# Reshaping an antibody against HmoA

A phenylalanine stands at the head of a loop that runs on through alanine, glycine and two prolines. That loop, with nearby helices and a strand, forms our site on the heme-degrading monooxygenase HmoA from Actinomycetes. What should an antibody Fv offer such a surface?

Target sequence: MILEVALIDIRPGEEEAFAAAYRKAHPIVRGTPGFRSIRMTRGVESPSRFVLLVEWDSVEAHLENFRASERFNEWRGLIGQYFAGPPLVEHFTDVPTDA

Starting design: VH: QVQLVQSGAEVKKPGASVKVSCKAFGYTSTYALIHWVRQAPGQGLEWVGWIFPYKDKVNYAQKFQGRVTMTRDTSISTAYMELSRLRSDDTAVYYCARQDLTVDYGIIWGQGTMVTVSS VL: DIQMTQSPSSVSASVGDRVTIACRASESTYGFPNWYQQRPGKAPQLLIYATDYLQSGVPSRFSGSGSGTDFTLTINSLQPEDFATYYCQQEYFLISTFGGGTKLEIK

Structure prediction before any mutation:
Amino acid sequence: MILEVALIDIRPGEEEAFAAAYRKAHPIVRGTPGFRSIRMTRGVESPSRFVLLVEWDSVEAHLENFRASERFNEWRGLIGQYFAGPPLVEHFTDVPTDA
Amino acid sequence: QVQLVQSGAEVKKPGASVKVSCKAFGYTSTYALIHWVRQAPGQGLEWVGWIFPYKDKVNYAQKFQGRVTMTRDTSISTAYMELSRLRSDDTAVYYCARQDLTVDYGIIWGQGTMVTVSS
Amino acid sequence: DIQMTQSPSSVSASVGDRVTIACRASESTYGFPNWYQQRPGKAPQLLIYATDYLQSGVPSRFSGSGSGTDFTLTINSLQPEDFATYYCQQEYFLISTFGGGTKLEIK
């Protein structure tokens, strides 16, 4: 299991429009092979900053099934206009706790 | 900061092959595409294809299928493009360009390699 | 395959002028084009990504706009360093397609 973390800065004043667009767009991510879960969060200290959290079966599932696909173009078409700058995207694994 | 340095200019005869290298310097991730784009003298930019070094996966423009091979050597951070059965209309500057898939942009271009195909 | 049609093919303008360059995709890809500047003998440089986002270090006199299949690059108050060739580019299934280019020349 891999966690994708995307840091997304939104143009000031466009946050509500972005959130509405995300609600229309997130089924594209959810329908992707290897998808596990998705959560969009909004900054408390920085309300124009959002963090998207997506769990994937693997890095390959994210990159091959979503990023390198027509799904990504559809996703960008719905939400890309609101970005203040390029999202920063990284992948993480759990730090084991023996539990 | 990442830099791409390409091999030097080449002069080839029709029917030959050429192999151009593209070496990355600085921090690089395996989650980037290396694109190859060419530009004939006085003409626009033409996409040749990409290699995804993480999986050694390639995607070639239909025009170049069967004549182009893209490879990599991750131990020296180098990508290669080989074009076979050269014709005079393959004369062009060949650029490599690195696209980081973890951002929405981040394309970094090499300086270009002139390939001249003449009798 | 997606084709990108760029117009005009060349523009003659003076320092201080406003110039608009058009780019049309043969079909909507739900993606947004990038814009590149290329000076003679140099590699292309990214100016604008995702239709209207300025690349770091690009002056604010450059702007992009558009949606669907029709996109524009606008340069306000041209400077001597802006005389170059401009290309639009769109990615679809990670296939990059470039417009034919627009050469911006000093009048």
């Amino acid at each position: 299991m891999i966690l994708e973390v995307a840091l997304i800065d939104i143009r000031p004043g466009e946050e509500e429009a972005f959130a509405a667009a995300y609600r229309k767009a997130h089924p594209i991510v959810r329908g992707t092979p290897g998808f596990r879960s998705i959560r969009m969060t909004r900054g408390v200290e920085s309300p124009s900053r959002f963090v998207l959290l997506v769990e994937w079966d693997s890095v390959e599932a994210h990159l091959e099934n979503f990023r390198a696909s027509e799904r990504f173009n559809e996703w960008r078409g719905l939400i890309g206009q609101y970005f203040a700058g390029p999202p920063l995207v990284e992948h993480f694994t759990d730090v084991p706790t023996d539990a | 900061q990442v830099q791409l340095v390409q091999s030097g200019a080449e002069v080839k005869k029709p029917g030959a092959s050429v192999k151009v290298s593209c070496k990355a310097f600085g921090y690089t991730s395996t989650y980037a595409l290396i694109h190859w784009v060419r530009q004939a003298p006085g003409q626009g930019l033409e996409w040749v294809g990409w290699i995804f070094p993480y999986k050694d996966k390639v995607n070639y423009a239909q025009k170049f299928q069967g004549r182009v091979t893209m490879t990599r050597d991750t131990s020296i951070s180098t990508a290669y493009m080989e074009l076979s059965r050269l014709r005079s209309d393959d004369t062009a500057v060949y650029y490599c360009a690195r696209q980081d898939l973890t951002v929405d942009y981040g394309i970094i271009w090499g300086q270009g390699t002139m390939v001249t195909v003449s009798s | 395959d997606i084709q990108m049609t760029q117009s005009p093919s060349s523009v003659s303008a003076s320092v201080g002028d406003r110039v608009t360059i058009a780019c049309r995709a043969s079909e909507s890809t739900y993606g947004f084009p990038n814009w590149y500047q290329q000076r003679p003998g140099k590699a292309p440089q990214l100016l604008i990504y995702a239709t209207d986002y300025l690349q770091s270090g690009v002056p604010s006199r450059f702007s992009g706009s558009g949606s669907g299949t029709d996109f524009t690059l606008t340069i306000n108050s041209l400077q001597p360093e802006d005389f170059a060739t401009y290309y639009c580019q769109q990615e679809y299934f990670l296939i990059s397609t470039f417009g034919g280019g627009t050469k911006l020349e000093i009048k």

Every structure and binding outcome here is computed, and none is measured. Residues are numbered sequentially along each chain, and binder residues are marked VH or VL. The starting design, our first running best, has no reliably modelled position on the target.

## Y to R at VL position 30

This candidate trades a CDR-L1 ring, its contacts unknown, for a flexible, positive side chain. Keep or toss?

Result: Toss; predicted binding worsens. Neither version settles convincingly on the target, so no contact explains the loss.

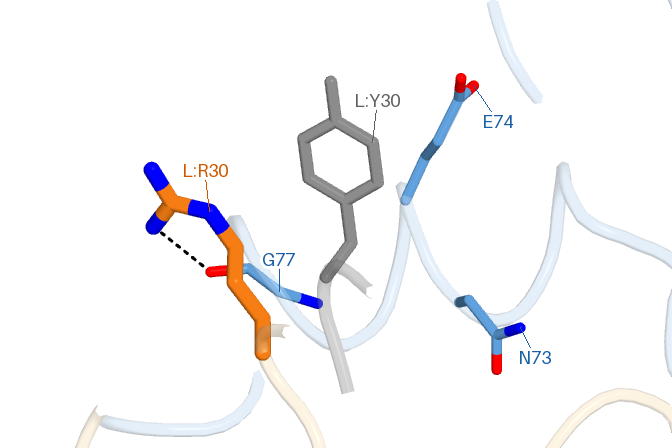
Y to R at VL position 30, with the old side chain gray, the new one orange, and target N73, E74 and G77 blue. Only one of the repeated predictions is pictured each time, with dashes for its possible hydrogen bonds; some don't hold up in repeat predictions, and the text doesn't count them.

## T to H at VL position 29

The neighboring threonine also has no known partner. What is the binding outcome of putting histidine there?

Result: No meaningful shift is predicted. The binder's placement remains uncertain, and threonine stays.

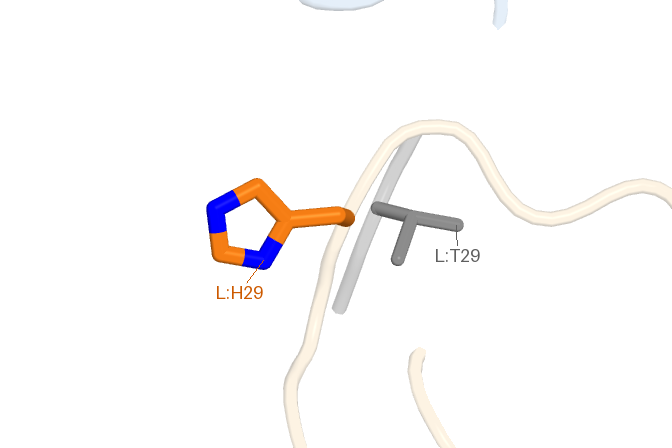
T to H at VL position 29, the old binder overlaid on the new pose, with no target residue near enough to draw.

## Y to L at VL position 30

Return to VL Y30, still without assignable contacts. Does leucine, hydrophobic but not aromatic, improve or worsen binding?

Result: It worsens predicted binding, so tyrosine stays. There is no dependable structure to consult, but losses with both arginine and leucine suggest that the ring matters.

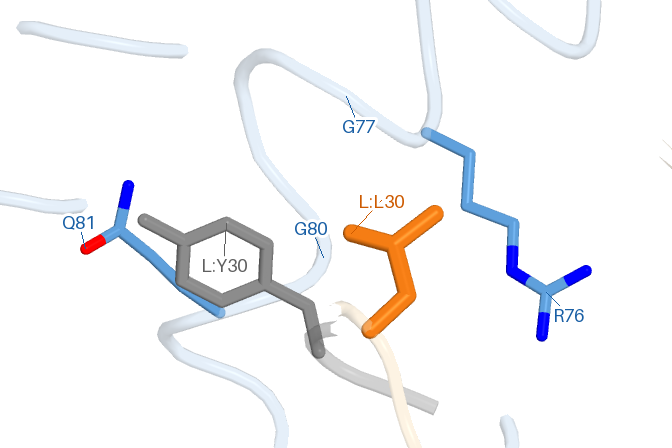
Y to L at VL position 30, the old binder overlaid on the new pose, near target R76, G77, G80 and Q81.

## F to K at VL position 93

In CDR-L3, a phenylalanine with undetermined contacts becomes lysine. Will the target be bound less tightly?

Result: No, more tightly, by prediction, and this becomes the running best. The binder now takes a definite position, with VL K93 just grazing target E70 and N73. Lysine plausibly suits that acidic, polar patch better than a greasy ring does, though such light contact is an incomplete explanation.

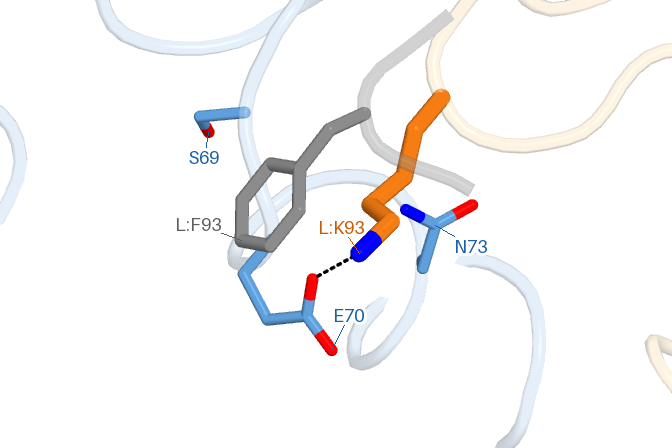
F to K at VL position 93, beside target S69, E70 and N73.

## Y to R at VL position 53 and L to Y at VL position 94

VL Y53, in CDR-L2, lies against target G85, while VL L94, in CDR-L3, rests on target A68. Keep or toss a candidate with arginine and tyrosine in their places?

Result: Toss; computed binding worsens. The binder's placement becomes doubtful again. Either replacement could disturb a close fit against a small target residue, and we cannot separate them.

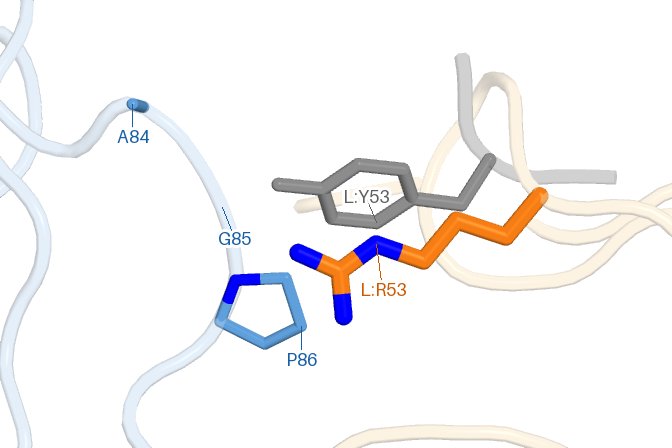
Y to R at VL position 53, beside target A84, G85 and P86.

## L to A at VL position 94

What comes of trimming VL L94, which touches target A68, down to alanine?

Result: A large reduction in predicted binding, so leucine stays. No trustworthy complex emerges. Alanine's methyl group is probably too short to preserve the hydrophobic contact.

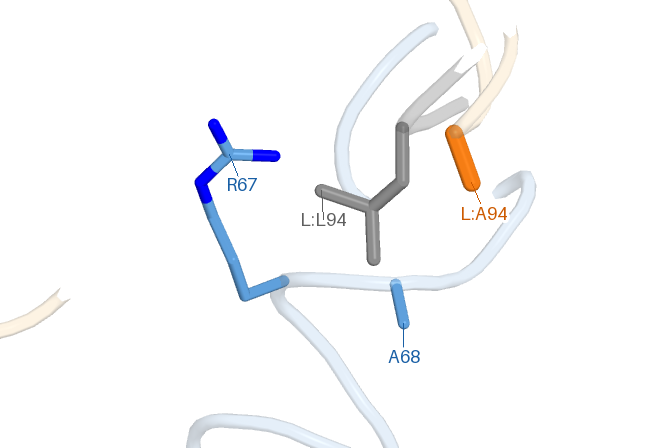
L to A at VL position 94, overlaid on the earlier pose, near target R67 and A68.

## F to L at VL position 32 and Y to E at VL position 92

VL F32, in CDR-L1, covers target G80, and VL Y92, in CDR-L3, leans on target N73. Does exchanging these rings for leucine and glutamate improve or worsen binding?

Result: It greatly worsens modelled binding, and both rings stay. The binder loses its defined position. Flat rings may fit this helix especially well, since glycine leaves backbone exposed, but neither replacement can be blamed alone.

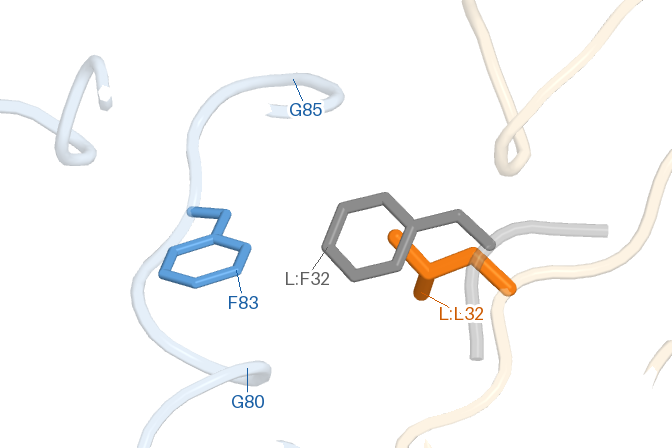
F to L at VL position 32, overlaid on the earlier pose, near target G80, F83 and G85.

## E to W at VL position 91

VL E91, in CDR-L3, forms a salt bridge with target R67. Will the target be bound less tightly with tryptophan there?

Result: Yes, far less tightly, by prediction, so glutamate stays. The candidate cannot be placed reliably. Tryptophan removes the complementary charge and adds bulk, either of which could account for the loss.

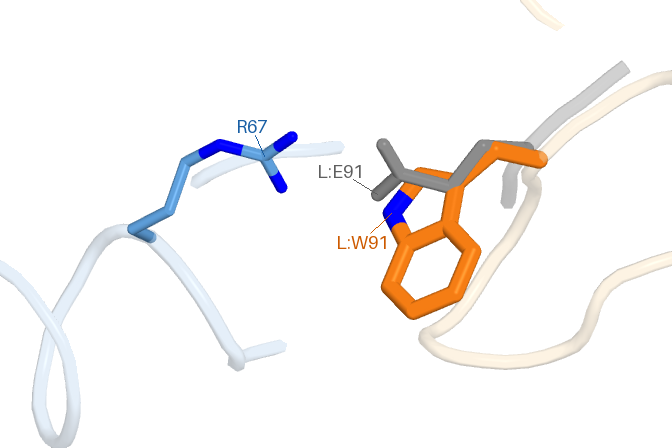
E to W at VL position 91, overlaid on the earlier pose, near target R67.

## Y to E at VL position 92 and L to P at VL position 94

VL Y92 meets target N73, and VL L94 meets target A68. With glutamate and proline in their places, keep or toss?

Result: Toss; predicted binding falls sharply. No clear arrangement survives. Glutamate might be repelled by nearby target E70, and proline might distort the loop, but their effects are entangled.

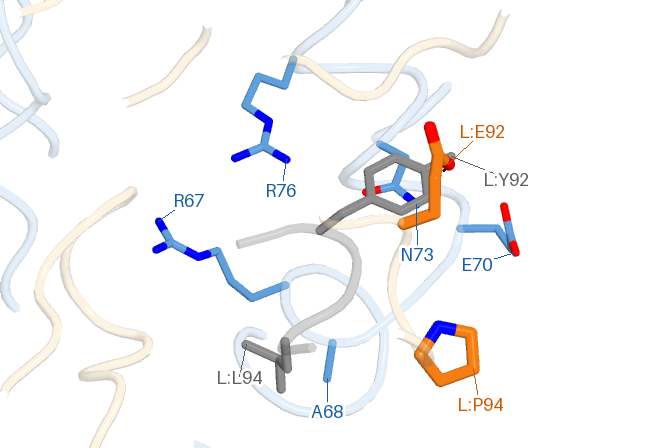
Y to E at VL position 92 and L to P at VL position 94, near target R67, A68, E70, N73 and R76.

## Y to K at VL position 30 and E to L at VL position 91

In the running best, VL Y30 sits against target G77, and VL E91 pairs with target R67. What is the outcome with lysine and leucine instead?

Result: A reduction in expected binding, and neither is kept. The complex is too uncertain to read. Losing the ring and losing the acid each went badly before, so both may contribute.

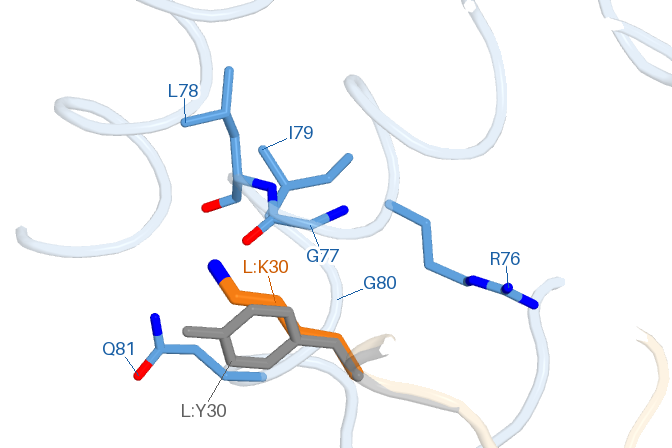
Y to K at VL position 30, overlaid on the earlier pose, near target R76 through Q81.

## L to T at VL position 94

Threonine is branched, but shorter and more polar than the leucine resting on target A68. Does it improve or worsen binding?

Result: It worsens predicted binding severely, and leucine stays. Again the binder finds no secure position. Together with alanine, this suggests a need for leucine's hydrophobic reach.

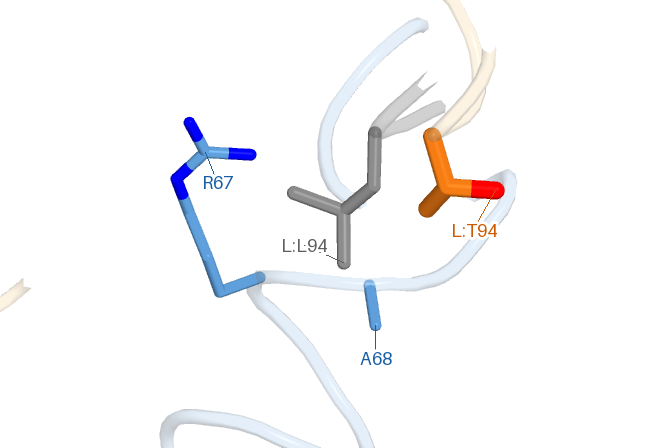
L to T at VL position 94, overlaid on the earlier pose, near target R67 and A68.

## V to R at VH position 103 and Y to F at VL position 30

VH V103, in CDR-H3, makes no lasting contact, while VL Y30 touches target G77. Will the target be bound less tightly with arginine and phenylalanine?

Result: No, more tightly in the model, and both enter the running best. VH R103 lies against target L88 and forms a salt bridge with E90. VL F30 touches target N73 and E74 as well as G77, and VH L101 gains contact with target R67. The new charge pair and the broader ring contact are both plausible causes, and neither is isolated.

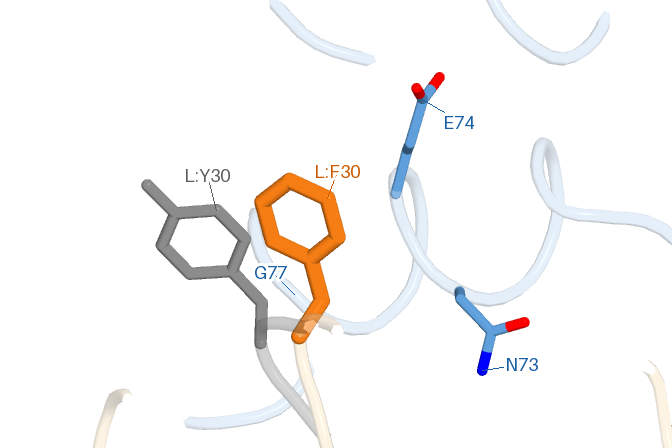
Y to F at VL position 30, the old binder overlaid on the new pose, near target N73, E74 and G77.

## Y to F at VL position 53

VL Y53 now hydrogen-bonds to the backbone of target F83 and lies over A84 and G85. Phenylalanine lacks its hydroxyl. Keep or toss?

Result: Keep; predicted binding improves, giving a new running best. The hydrogen bond goes, but VL F53 lies along target F83, A84 and G85, and VL F32 gains contact with target Q81. Closer nonpolar packing on this loop seems to outweigh the lost bond.

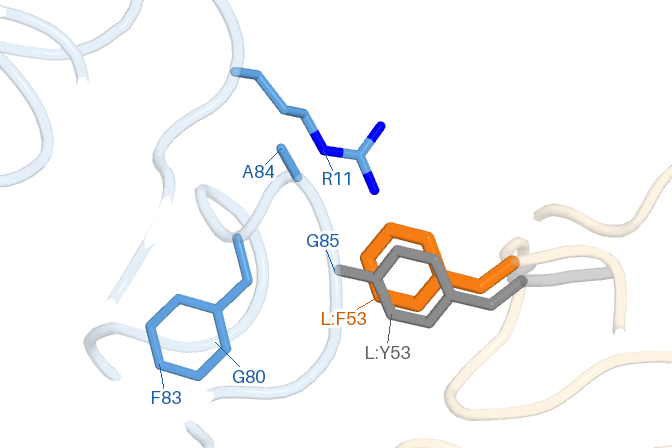
Y to F at VL position 53, near target R11, G80, F83, A84 and G85.

## Y to D at VL position 49

VL Y49 belongs to the framework, yet rests against target P86. What happens to binding with aspartate there?

Result: A large computed reduction, so tyrosine stays. VL D49 has no stable partner, and the interface shifts. VL F32 leaves target R76 and G80, VL F30 exchanges its packing on target G77 for a backbone hydrogen bond, and VL T51 meets target F83. The ring against proline probably helps seat the neighboring loops.

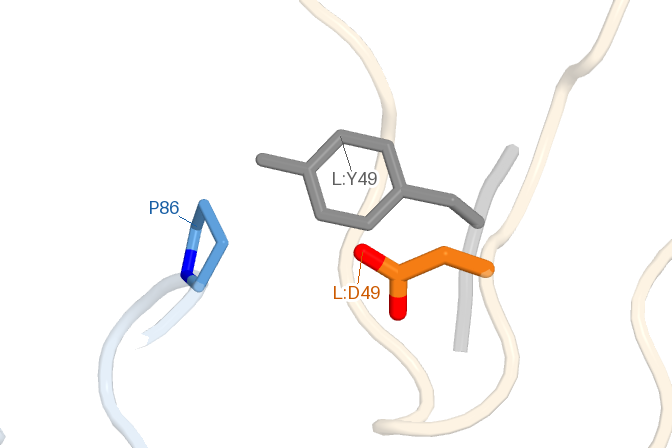
Y to D at VL position 49, beside target P86.

## Y to Q at VH position 54

In CDR-H2, VH Y54 both presses against target E60 and hydrogen-bonds to it. Does glutamine improve or worsen binding?

Result: It worsens predicted binding and is dropped. VH Q54 holds no consistent contact, and VL F32 loses target Q81. Glutamine can donate hydrogen bonds, but may lack the necessary reach and rigidity.

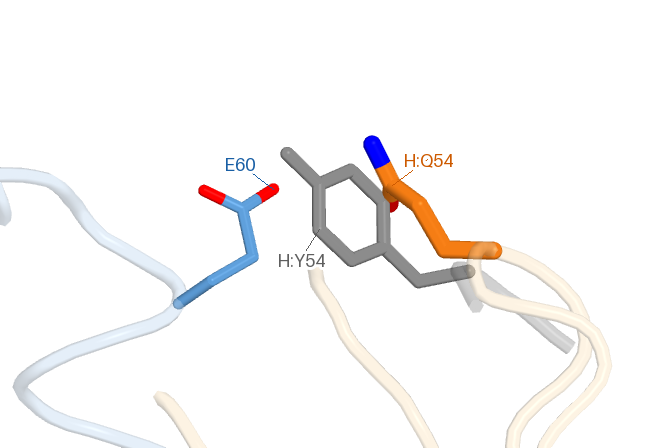
Y to Q at VH position 54, beside target E60.

## R to Y at VH position 103

VH R103 holds a salt bridge with target E90. Will the target be bound less tightly with tyrosine instead?

Result: No, about equally tightly, by prediction, and arginine stays. VH Y103 hydrogen-bonds to target E90 and rests on L88. A long hydrogen-bond donor apparently serves here even without a charge.

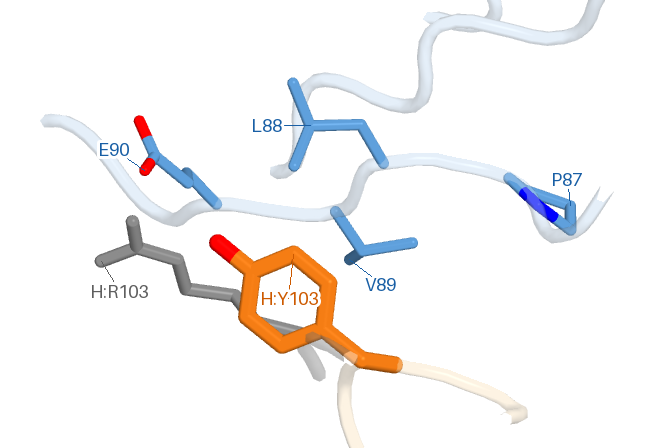
R to Y at VH position 103, beside target P87, L88, V89 and E90.

## T to L at VH position 102

In CDR-H3, VH T102 touches target V89, and their backbones share a hydrogen bond. With leucine there, keep or toss?

Result: Keep; modelled binding improves, making this the running best. The backbone bond is no longer seen, but VH L102 contacts target V89 and H91, and VH F52 gains target L63. A larger hydrophobic side chain probably covers this strand better.

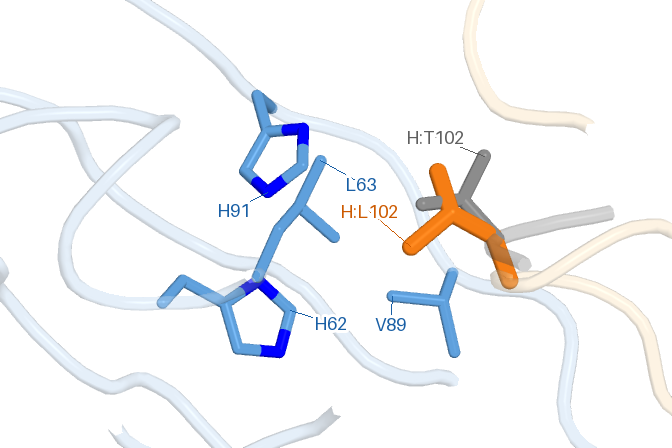
T to L at VH position 102, near target H62, L63, V89 and H91.

## What does this target want?

That last candidate is the overall best, with a confidently modelled interface and far better predicted binding than the start. It carries F30, F53 and K93 in VL, and L102 and R103 in VH.

Final design: VH: QVQLVQSGAEVKKPGASVKVSCKAFGYTSTYALIHWVRQAPGQGLEWVGWIFPYKDKVNYAQKFQGRVTMTRDTSISTAYMELSRLRSDDTAVYYCARQDLLRDYGIIWGQGTMVTVSS VL: DIQMTQSPSSVSASVGDRVTIACRASESTFGFPNWYQQRPGKAPQLLIYATDFLQSGVPSRFSGSGSGTDFTLTINSLQPEDFATYYCQQEYKLISTFGGGTKLEIK

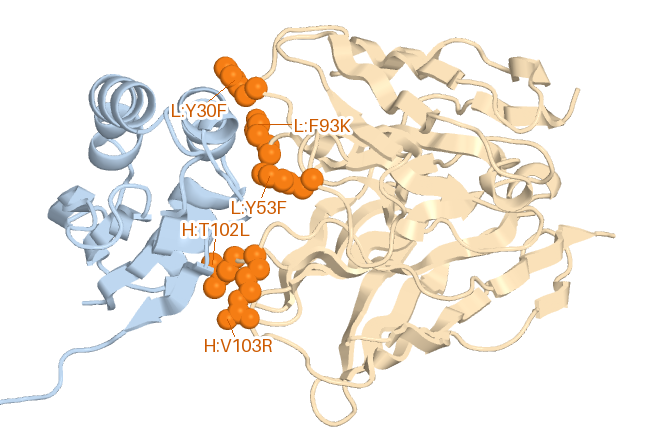
The final complex, with the target pale blue, the binder pale orange and side chains that differ from the start as orange spheres.

The predictions favor aromatic rings along the target's helix and loop from N73 to P86: phenylalanine at VL 53, tyrosine at VL 49 and, on less direct evidence, VL F30, F32 and Y92. They favor leucine at VL 94 against target A68, and at VH 102 against target V89 and H91.

Around that packing, they favor matched polar partners: VL E91 for target R67, VL K93 near target E70, VH Y54 for target E60, and arginine or tyrosine at VH 103 for target E90. The final model also pairs VH K55, K57 and D104 with target E60, E64 and R76, respectively, and VL D52 with target R11, though no candidate tests these salt bridges.

By these predictions, avoid shrinking VL L94, removing the acid at VL 91, or giving up the rings at VL 30, VL 49 and VH 54.